# Exploring a minibinder against a PepSY-like protein

The target is a putative beta-lactamase-inhibitor-like PepSY-like domain-containing protein from Methylococcaceae.

Target sequence: MKTHPMTLAVLAFAHFSGLAAASEEKELSAKQVPRAVHEAFQKAYPAAKETKYSERTTDGKIVYEVEFEDRGRKLEAIYAAEGTLMETEEEIKPTELPEPVVSAIKKAHPGATVKEAEKVFNPKGTVSGYEVELADGKKRLELKLDANGTIVKTETDTDGED

Starting binder: MSERVKFEDEEALNQLYFFLAVYLMERKNRGTVSEERIDRFIDSLSPEEFEELMRRFREEQAQ

In silico complex, binder last:
Amino acid sequence: MKTHPMTLAVLAFAHFSGLAAASEEKELSAKQVPRAVHEAFQKAYPAAKETKYSERTTDGKIVYEVEFEDRGRKLEAIYAAEGTLMETEEEIKPTELPEPVVSAIKKAHPGATVKEAEKVFNPKGTVSGYEVELADGKKRLELKLDANGTIVKTETDTDGED
Amino acid sequence: MSERVKFEDEEALNQLYFFLAVYLMERKNRGTVSEERIDRFIDSLSPEEFEELMRRFREEQAQ
Repeated sequence: MKTHPMTLAVLAFAHFSGLAAASEEKELSAKQVPRAVHEAFQKAYPAAKETKYSERTTDGKIVYEVEFEDRGRKLEAIYAAEGTLMETEEEIKPTELPEPVVSAIKKAHPGATVKEAEKVFNPKGTVSGYEVELADGKKRLELKLDANGTIVKTETDTDGED
Repeated sequence: MSERVKFEDEEALNQLYFFLAVYLMERKNRGTVSEERIDRFIDSLSPEEFEELMRRFREEQAQ
């Protein structure tokens, strides 16, 4: 088999967006993605590699997620059907989380560790927050935090029944 | 990354490095706890200290 390990790494990109909404996420071929999304993505990231597309329903609306690599960064851009950028997410190491974010996690979930972390950018490219996937014993949680480290949403993994 | 902790997957390394970042912050370290700081900490441990730290980490994960 000559398949690169990168196939496994791409699956990791989708987990934050899908913890609470995993039932609605669907992988797409490039032809299934609206032209407006393709145009916006290509303009913003002309050098992107390892591109994968999916759609997800959030609050009754379909959004298009583009997972990719750009100059060594693992990224996900989220678009409305008409090509409007809604947010961008970058996978970061847990050690790259700001101290206020680490402190908030520890205060709310003292025994937890971070399995995965993302930095979140608004459409203007400014950091708007962080998303983390926690392991807390057998429980898996997703937290969304704002740029100041305030926890704004907590989602529990519905598939964590072992 | 420290050679002493070459785990098989990225999630396990993420969890360990987060655990160590918190551990070092609790010992009155100021500012951001970088990966490089964690690597130096791991590499400074005696075999007994390293074994005990890893035991604590694994116990925390099992709870």

Every structure and binding outcome here is a computed prediction, and none comes from an experiment.

## 1. F19I + V33F

The binder's Phe19, in helix 1, grazes target Thr113, and its loop residue Val33 grazes target Thr95. What happens when the first loses an aromatic ring and the second gains one?

Result: The pair is predicted to be strongly deleterious, so the starting design remains the parent. No reliable binding pose emerges, and such faint original contacts do not explain why.

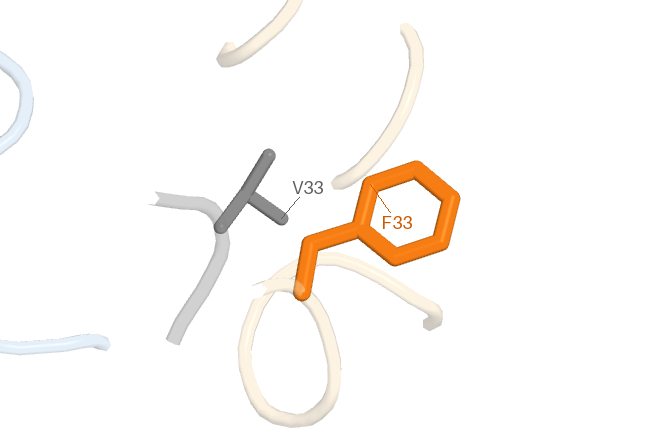
V33F overlaid on the parent's pose, with the old side chain gray, the new one orange and no target residue (otherwise blue) near enough to draw. Each close-up shows one of several predicted models, with close polar atoms joined by dashes; the text goes by what most predictions agree on, which may be fewer bonds.

## 2. Q15M + F18I

In binder helix 1, Gln15 hydrogen-bonds to target Thr113, rests against Thr113 and Lys115, and shares a backbone hydrogen bond with Val114. Binder Phe18 nestles among target Pro94, Val102, Ile105, Thr113 and Val114. Can methionine and isoleucine stand in?

Result: These replacements are predicted to be strongly deleterious, leaving the binder's placement uncertain. Methionine lacks glutamine's hydrogen-bonding amide, and isoleucine may underfill the ring's hydrophobic site. Either could be responsible.

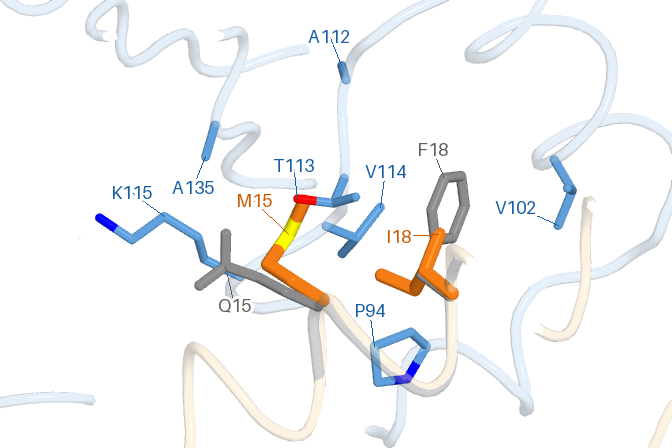
Q15M + F18I overlaid on the parent's pose, with target residues including Pro94, Val102, Thr113, Val114 and Lys115.

## 3. E11W + Q63Y

Binder Glu11, in helix 1, lies against target Lys115 but also near the negatively charged Glu116 and Glu133. The binder's terminal Gln63 brushes target Gly137 and Lys138. Would aromatics suit these sites?

Result: The candidate is predicted to be strongly deleterious, and no dependable complex is modelled. Tryptophan removes possible charge repulsion, but its bulk or the lost attraction to target Lys115 may cost more.

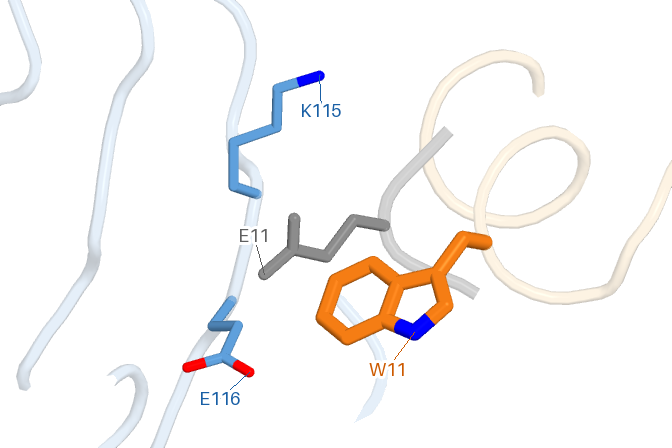
E11W beside target Lys115 and Glu116.

## 4. G31T + E60Q

The binder's loop residue Gly31 just reaches target Glu99, while its Glu60, in helix 3, skims target Gly111. How does a branched loop residue fare alongside a neutral amide?

Result: Together they are predicted to be strongly deleterious, with no convincing pose. Threonine may restrict a loop that needs glycine's flexibility, though this pair cannot separate the two effects.

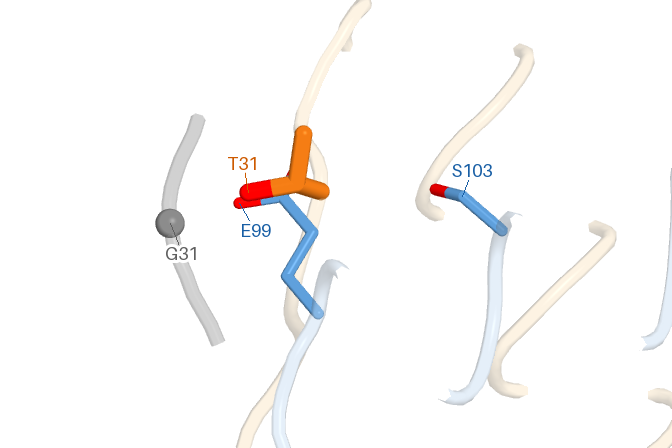
G31T overlaid on the parent's pose, near target Glu99 and Ser103.

## 5. E10D + E11A

Binder Glu10, in helix 1, forms a salt bridge with target Lys74 and sits near target Glu91. Its neighbour Glu11 meets target Lys115. Does trimming both side chains help near the target's acidic residues?

Result: Trimming is predicted to be strongly deleterious, and the binding geometry becomes unclear. The shorter side chains may give up favorable lysine contacts along with any repulsion.

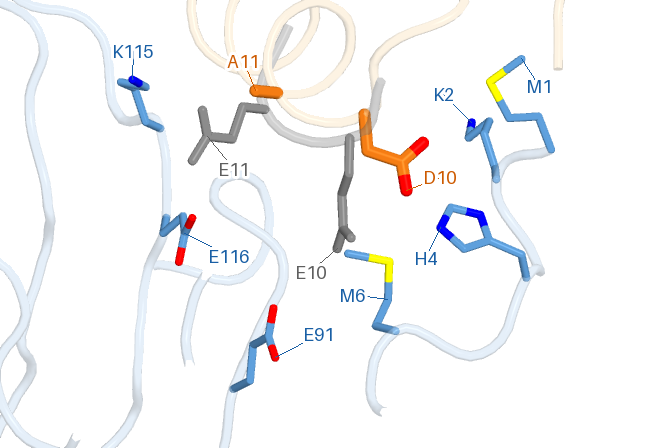
E10D + E11A with target residues including Met1, Lys2, Glu91, Lys115 and Glu116.

## 6. E11D + Y17F

Along binder helix 1, Glu11 touches target Lys115 and Tyr17 leans on target Thr95. Are two conservative replacements, a shorter acid and a ring without its hydroxyl, tolerated?

Result: Even this pair is predicted to be strongly deleterious, yielding no trustworthy pose. Glutamate's reach or tyrosine's hydroxyl may matter, and aspartate is also a poorer helix former.

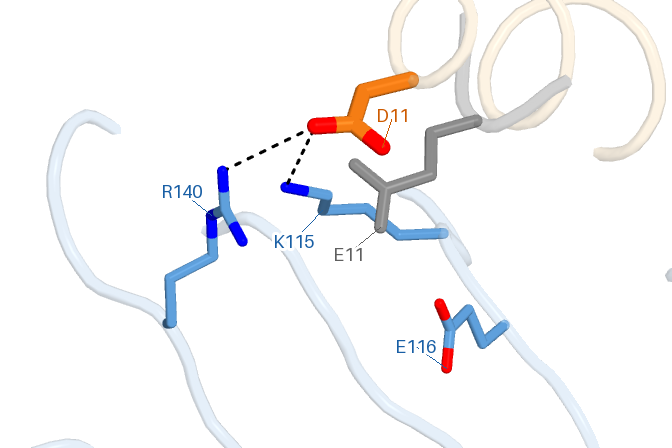
E11D with target Lys115, Glu116 and Arg140.

## 7. M25Y + Q63T

Binder Met25, in helix 1, lies across target Glu99 and Val102, and binder Gln63 brushes target Gly137 and Lys138. What follows from a rigid ring at 25 and a shorter terminal side chain?

Result: The combination is predicted to be deleterious. Tyr25 keeps the contact with target Val102 but loses Glu99, while Thr63 grazes only target Gly137. Flexible methionine may follow this surface better.

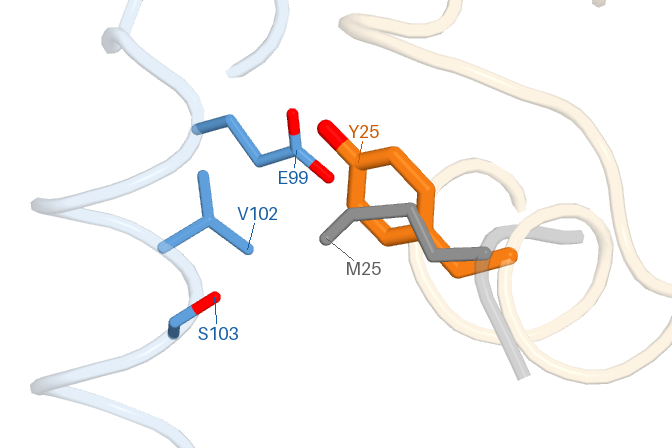
M25Y beside target Glu99, Val102 and Ser103.

## 8. T32L + Q63S

The binder's loop residue Thr32 lightly touches target Thr95, as its Gln63 does target Gly137 and Lys138. Do replacements at these margins matter?

Result: They are predicted to be deleterious. Neither new residue holds a steady contact, and the binder shifts. Its Tyr17 gains target Lys93 and Pro94, and its Met25 gains target Ser103. However, binder Phe18 leaves target Pro94, and hydrogen bonds are lost from binder Gln15 to target Val114 and from binder Gln61 to target Thr113. These losses apparently outweigh the new packing.

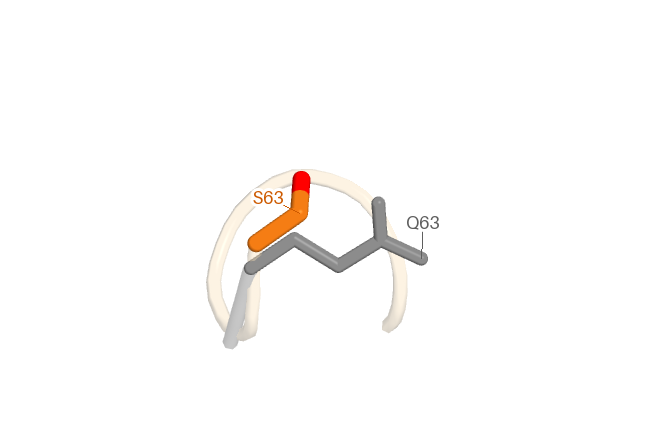
Q63S with the parent overlaid on the new pose and no target residue near enough to draw.

## 9. E11F + F18M

Binder Glu11 meets target Lys115, and binder Phe18 covers the target's hydrophobic patch around Val102 and Ile105. Can helix 1 gain a ring at 11 and give one up at 18?

Result: This exchange is predicted to be strongly deleterious, and the binder cannot be placed reliably. Methionine may be a poor substitute for the broad ring, although losing the acid could also contribute.

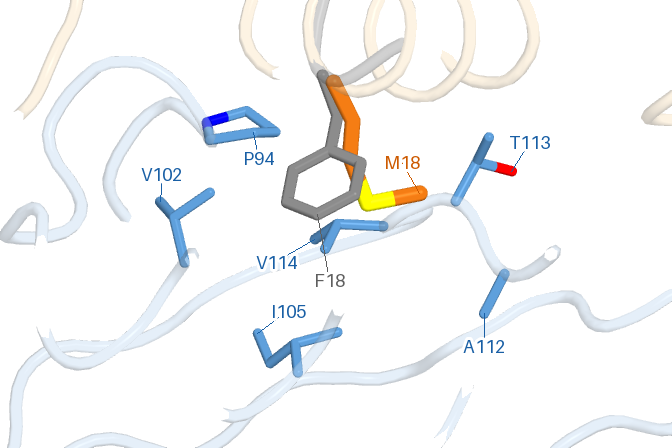
F18M overlaid on the parent's pose, with target residues including Pro94, Val102, Ile105 and Val114.

## 10. Y17F + E35Y

Binder Tyr17 rests on target Thr95, while Glu35, in binder helix 2, skirts target Lys93 and Thr95. What if the first loses its hydroxyl and the second becomes aromatic?

Result: The effect is predicted to be strongly deleterious, without a credible pose. Y17F is shared with candidate 6, which casts suspicion on it, but losing an acid near target Lys93 is also a plausible cause.

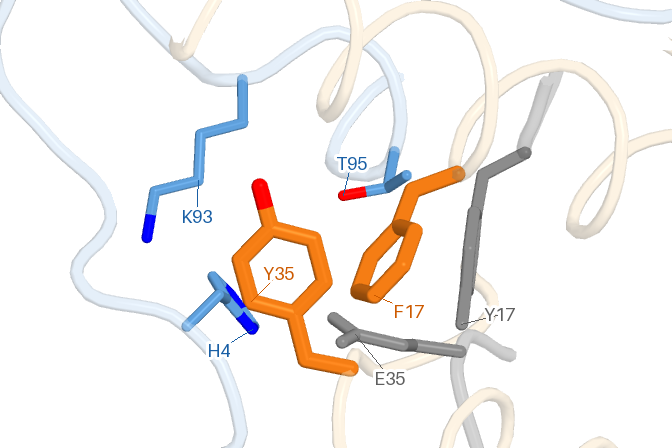
Y17F + E35Y with target His4, Lys93 and Thr95.

## 11. A21L + E60R

Ala21, in binder helix 1, makes no consistent target contact, and binder Glu60 only skims target Gly111. What do a larger hydrophobic side chain and a charge reversal bring?

Result: The pair is predicted to be strongly beneficial, and this candidate becomes the parent. Leu21 now reaches target Val102, and Arg60 settles against target Gly111. Leucine plausibly extends the binder's hydrophobic stripe between Phe18 and Met25, though either replacement could supply the gain.

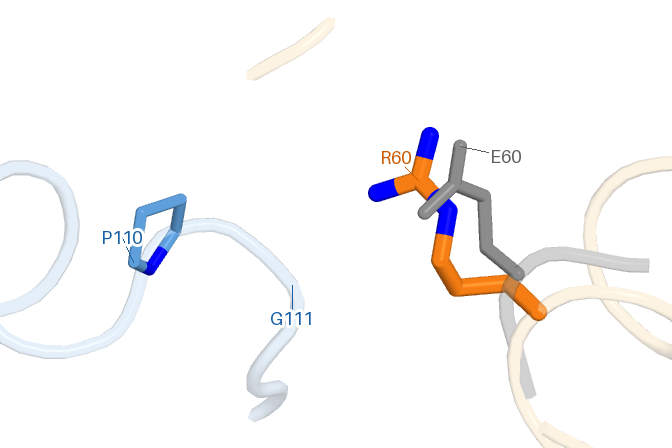
E60R beside target Pro110 and Gly111.

## 12. R30Q + I38L

The binder's loop residue Arg30 has no lasting target contact, and its Ile38, in helix 2, grazes target Thr95. How does the new parent respond to removing a charge and moving a side-chain branch?

Result: These changes are predicted to be strongly deleterious, leaving no well-defined complex. The interface contacts offer no clear explanation.

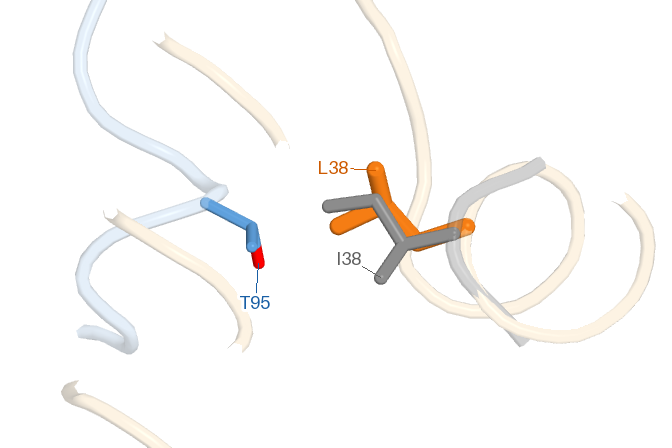
I38L near target Thr95.

## 13. F18M + Q61N

Binder Phe18 still occupies the target's hydrophobic patch, while Gln61, in binder helix 3, only brushes target Gly137 in this parent. Will a flexible chain and a shorter amide serve?

Result: The candidate is predicted to be strongly deleterious, and its pose is unreliable. Candidates 2 and 9 also remove Phe18 and fare similarly, suggesting that the ring matters, although it is never replaced alone.

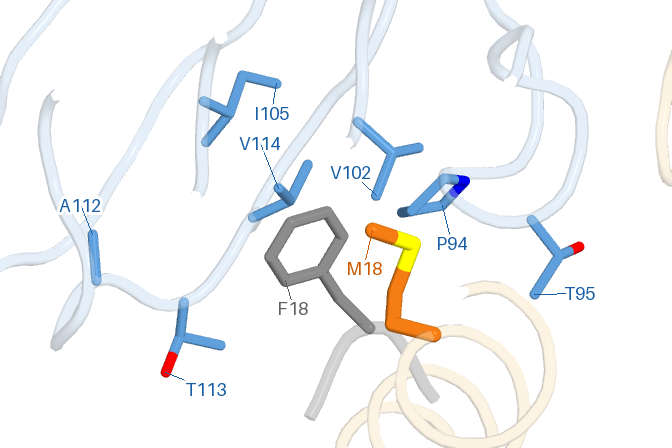
F18M among target residues including Pro94, Val102, Ile105, Thr113 and Val114.

## 14. N14Y + V22F

In binder helix 1, Asn14 fits against target Pro94 and Lys115 and hydrogen-bonds to the latter's backbone. Binder Val22 touches target Lys106. Is there room for two aromatics?

Result: Adding them is predicted to be strongly deleterious, with no secure placement on the target. Tyrosine probably cannot reproduce asparagine's short-reach hydrogen bond, and either ring may crowd the interface.

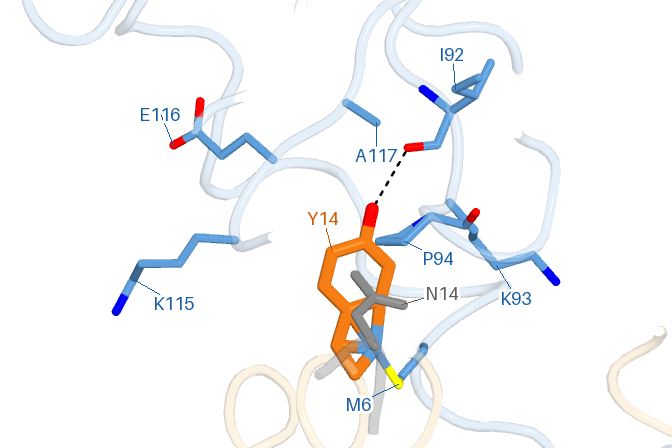
N14Y with target residues including Ile92, Lys93, Pro94, Lys115 and Glu116.

## 15. L21T + G31V

Binder Leu21 presses on target Val102, and the binder's loop residue Gly31 just reaches target Glu99. What happens when both become beta-branched?

Result: The replacements are predicted to be deleterious. Thr21 merely grazes target Thr95 and Val102, and Val31 holds no steady contact. This fits a need for hydrophobic reach at 21, though valine may also strain the loop.

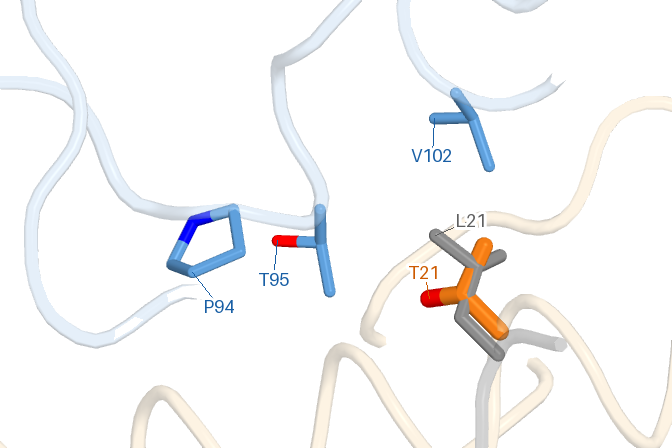
L21T with target Pro94, Thr95 and Val102.

## 16. R40E + R60Q

Arg40, in binder helix 2, makes no regular target contact, while binder Arg60 rests on target Gly111. What comes of exchanging these positive charges for an acid and an amide?

Result: The exchange is predicted to be beneficial, and both replacements join Leu21 in the new parent. Gln60 still lies against target Gly111, and Glu40 gains no steady partner, so contacts do not explain the improvement. Altered charge balance is one possibility. Gln60 also appears in candidate 4, hinting that G31T or the different parent accounts for that loss.

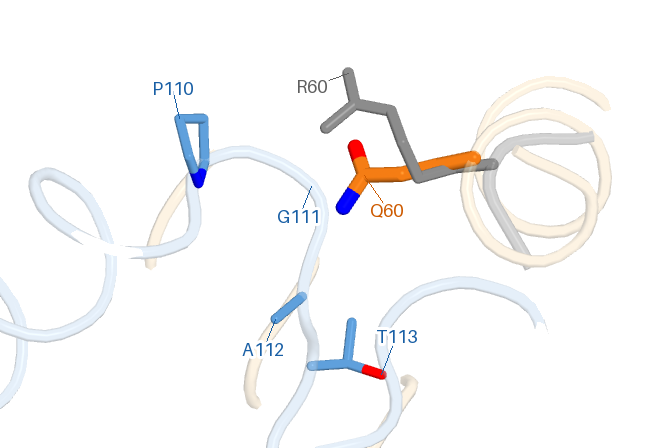
R60Q with target Pro110, Gly111, Ala112 and Thr113.

## 17. M25D + Q61E

In this parent, binder Met25 contacts target Val102, and binder Gln61 hydrogen-bonds to target Thr113. Can both positions take an acid?

Result: The two acids are predicted to be strongly deleterious, and no reliable pose is found. Aspartate would put a charge against a hydrophobic surface, while glutamate lacks glutamine's hydrogen-bond donor. Either might disrupt the interface.

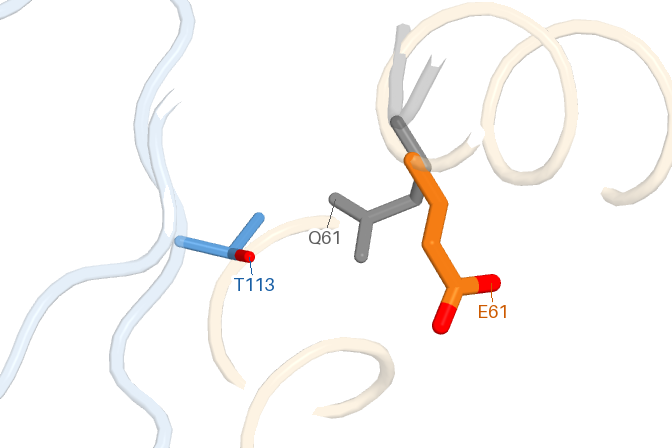
Q61E overlaid on the parent's pose, beside target Thr113.

## 18. M25D + R58E

Binder Met25 sits on target Val102, whereas Arg58, in binder helix 3, has no stable target contact. Does aspartate at 25 behave differently alongside a charge reversal at 58?

Result: This pairing is also predicted to be strongly deleterious, again without a dependable pose. The shared M25D is the likeliest cause, since burying a carboxylate against valine is costly.

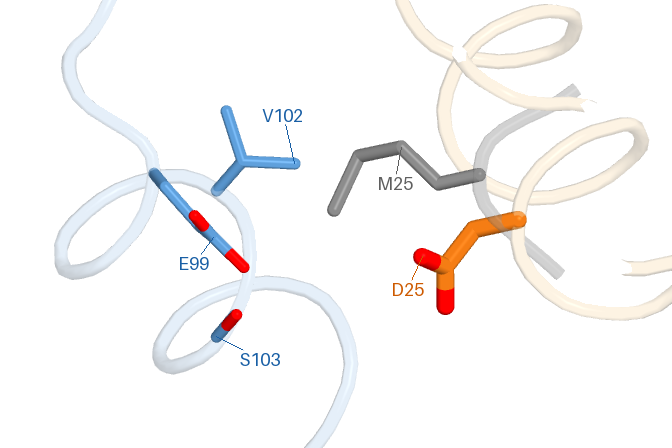
M25D overlaid on the parent's pose, with target Glu99, Val102 and Ser103.

## 19. R58E + Q60R

Binder Arg58 has no steady partner on the target, and binder Gln60 lies against target Gly111. What if 58 turns acidic while 60 returns to arginine?

Result: The candidate is predicted to be deleterious, so the parent stays. Glu58 makes no lasting contact, and Arg60 only skims target Pro110 and Gly111, so looser packing may contribute. The loss is milder than in candidate 18, which shares R58E, further implicating M25D there.

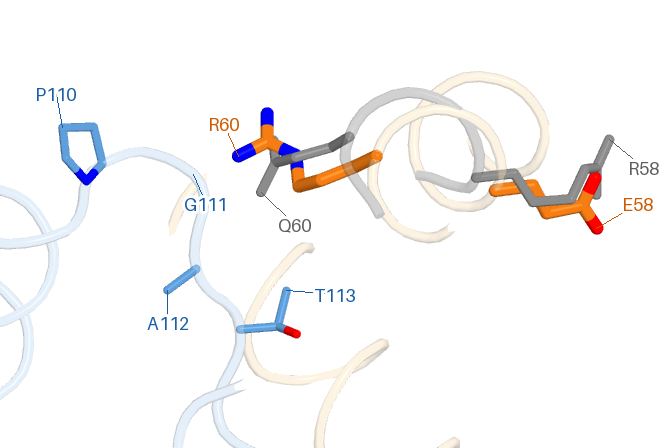
R58E + Q60R with target Pro110, Gly111, Ala112 and Thr113.

## What the predictions favor

Candidate 16 is the best design overall. It carries A21L + R40E + E60Q relative to the start and is predicted to be far better, with a confidently modelled interface.

Final binder: MSERVKFEDEEALNQLYFFLLVYLMERKNRGTVSEERIDEFIDSLSPEEFEELMRRFREQQAQ

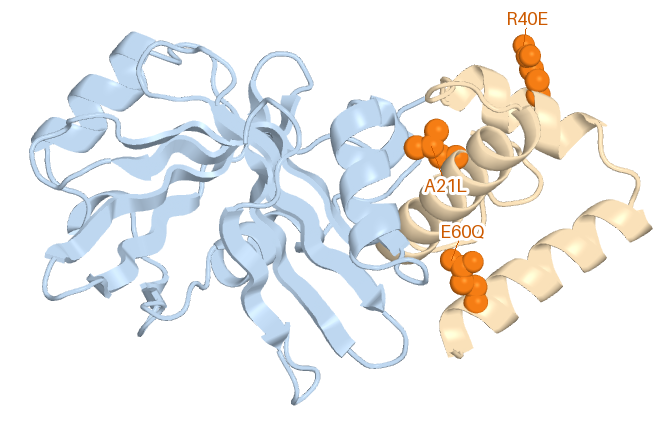
The final complex, with the target pale blue, the binder pale orange and side chains that differ from the start as orange spheres.

The predictions favor a helix that lays a hydrophobic stripe over the target's patch around Pro94, Val102 and Ile105. On the binder, that means an aromatic Phe18, a far-reaching Leu21, a compact Val22 and a flexible, nonpolar Met25. Beside the stripe, binder amides Asn14, Gln15 and Gln61 hydrogen-bond to the target strand from Thr113 to Lys115. Binder Tyr17 covers target Thr95, binder Thr32 meets target Glu99 and Val102, and binder Gln60 rests on target Gly111.

At the rim, the models favor acids long enough to reach the target's lysines. Binder Glu11, Glu26 and Glu35 form salt bridges with target Lys115, Lys106 and Lys93, respectively.

Because every candidate pairs two replacements, advice on single positions remains an inference. On the binder, the predictions disfavor removing the ring at 18, placing an acid at 25, shrinking 21, adding aromatics at 14 and 22, and replacing Glu11 or Tyr17 even conservatively. They also counsel care in the loop around Gly31, where faint target contact does not guarantee that a residue is free to change.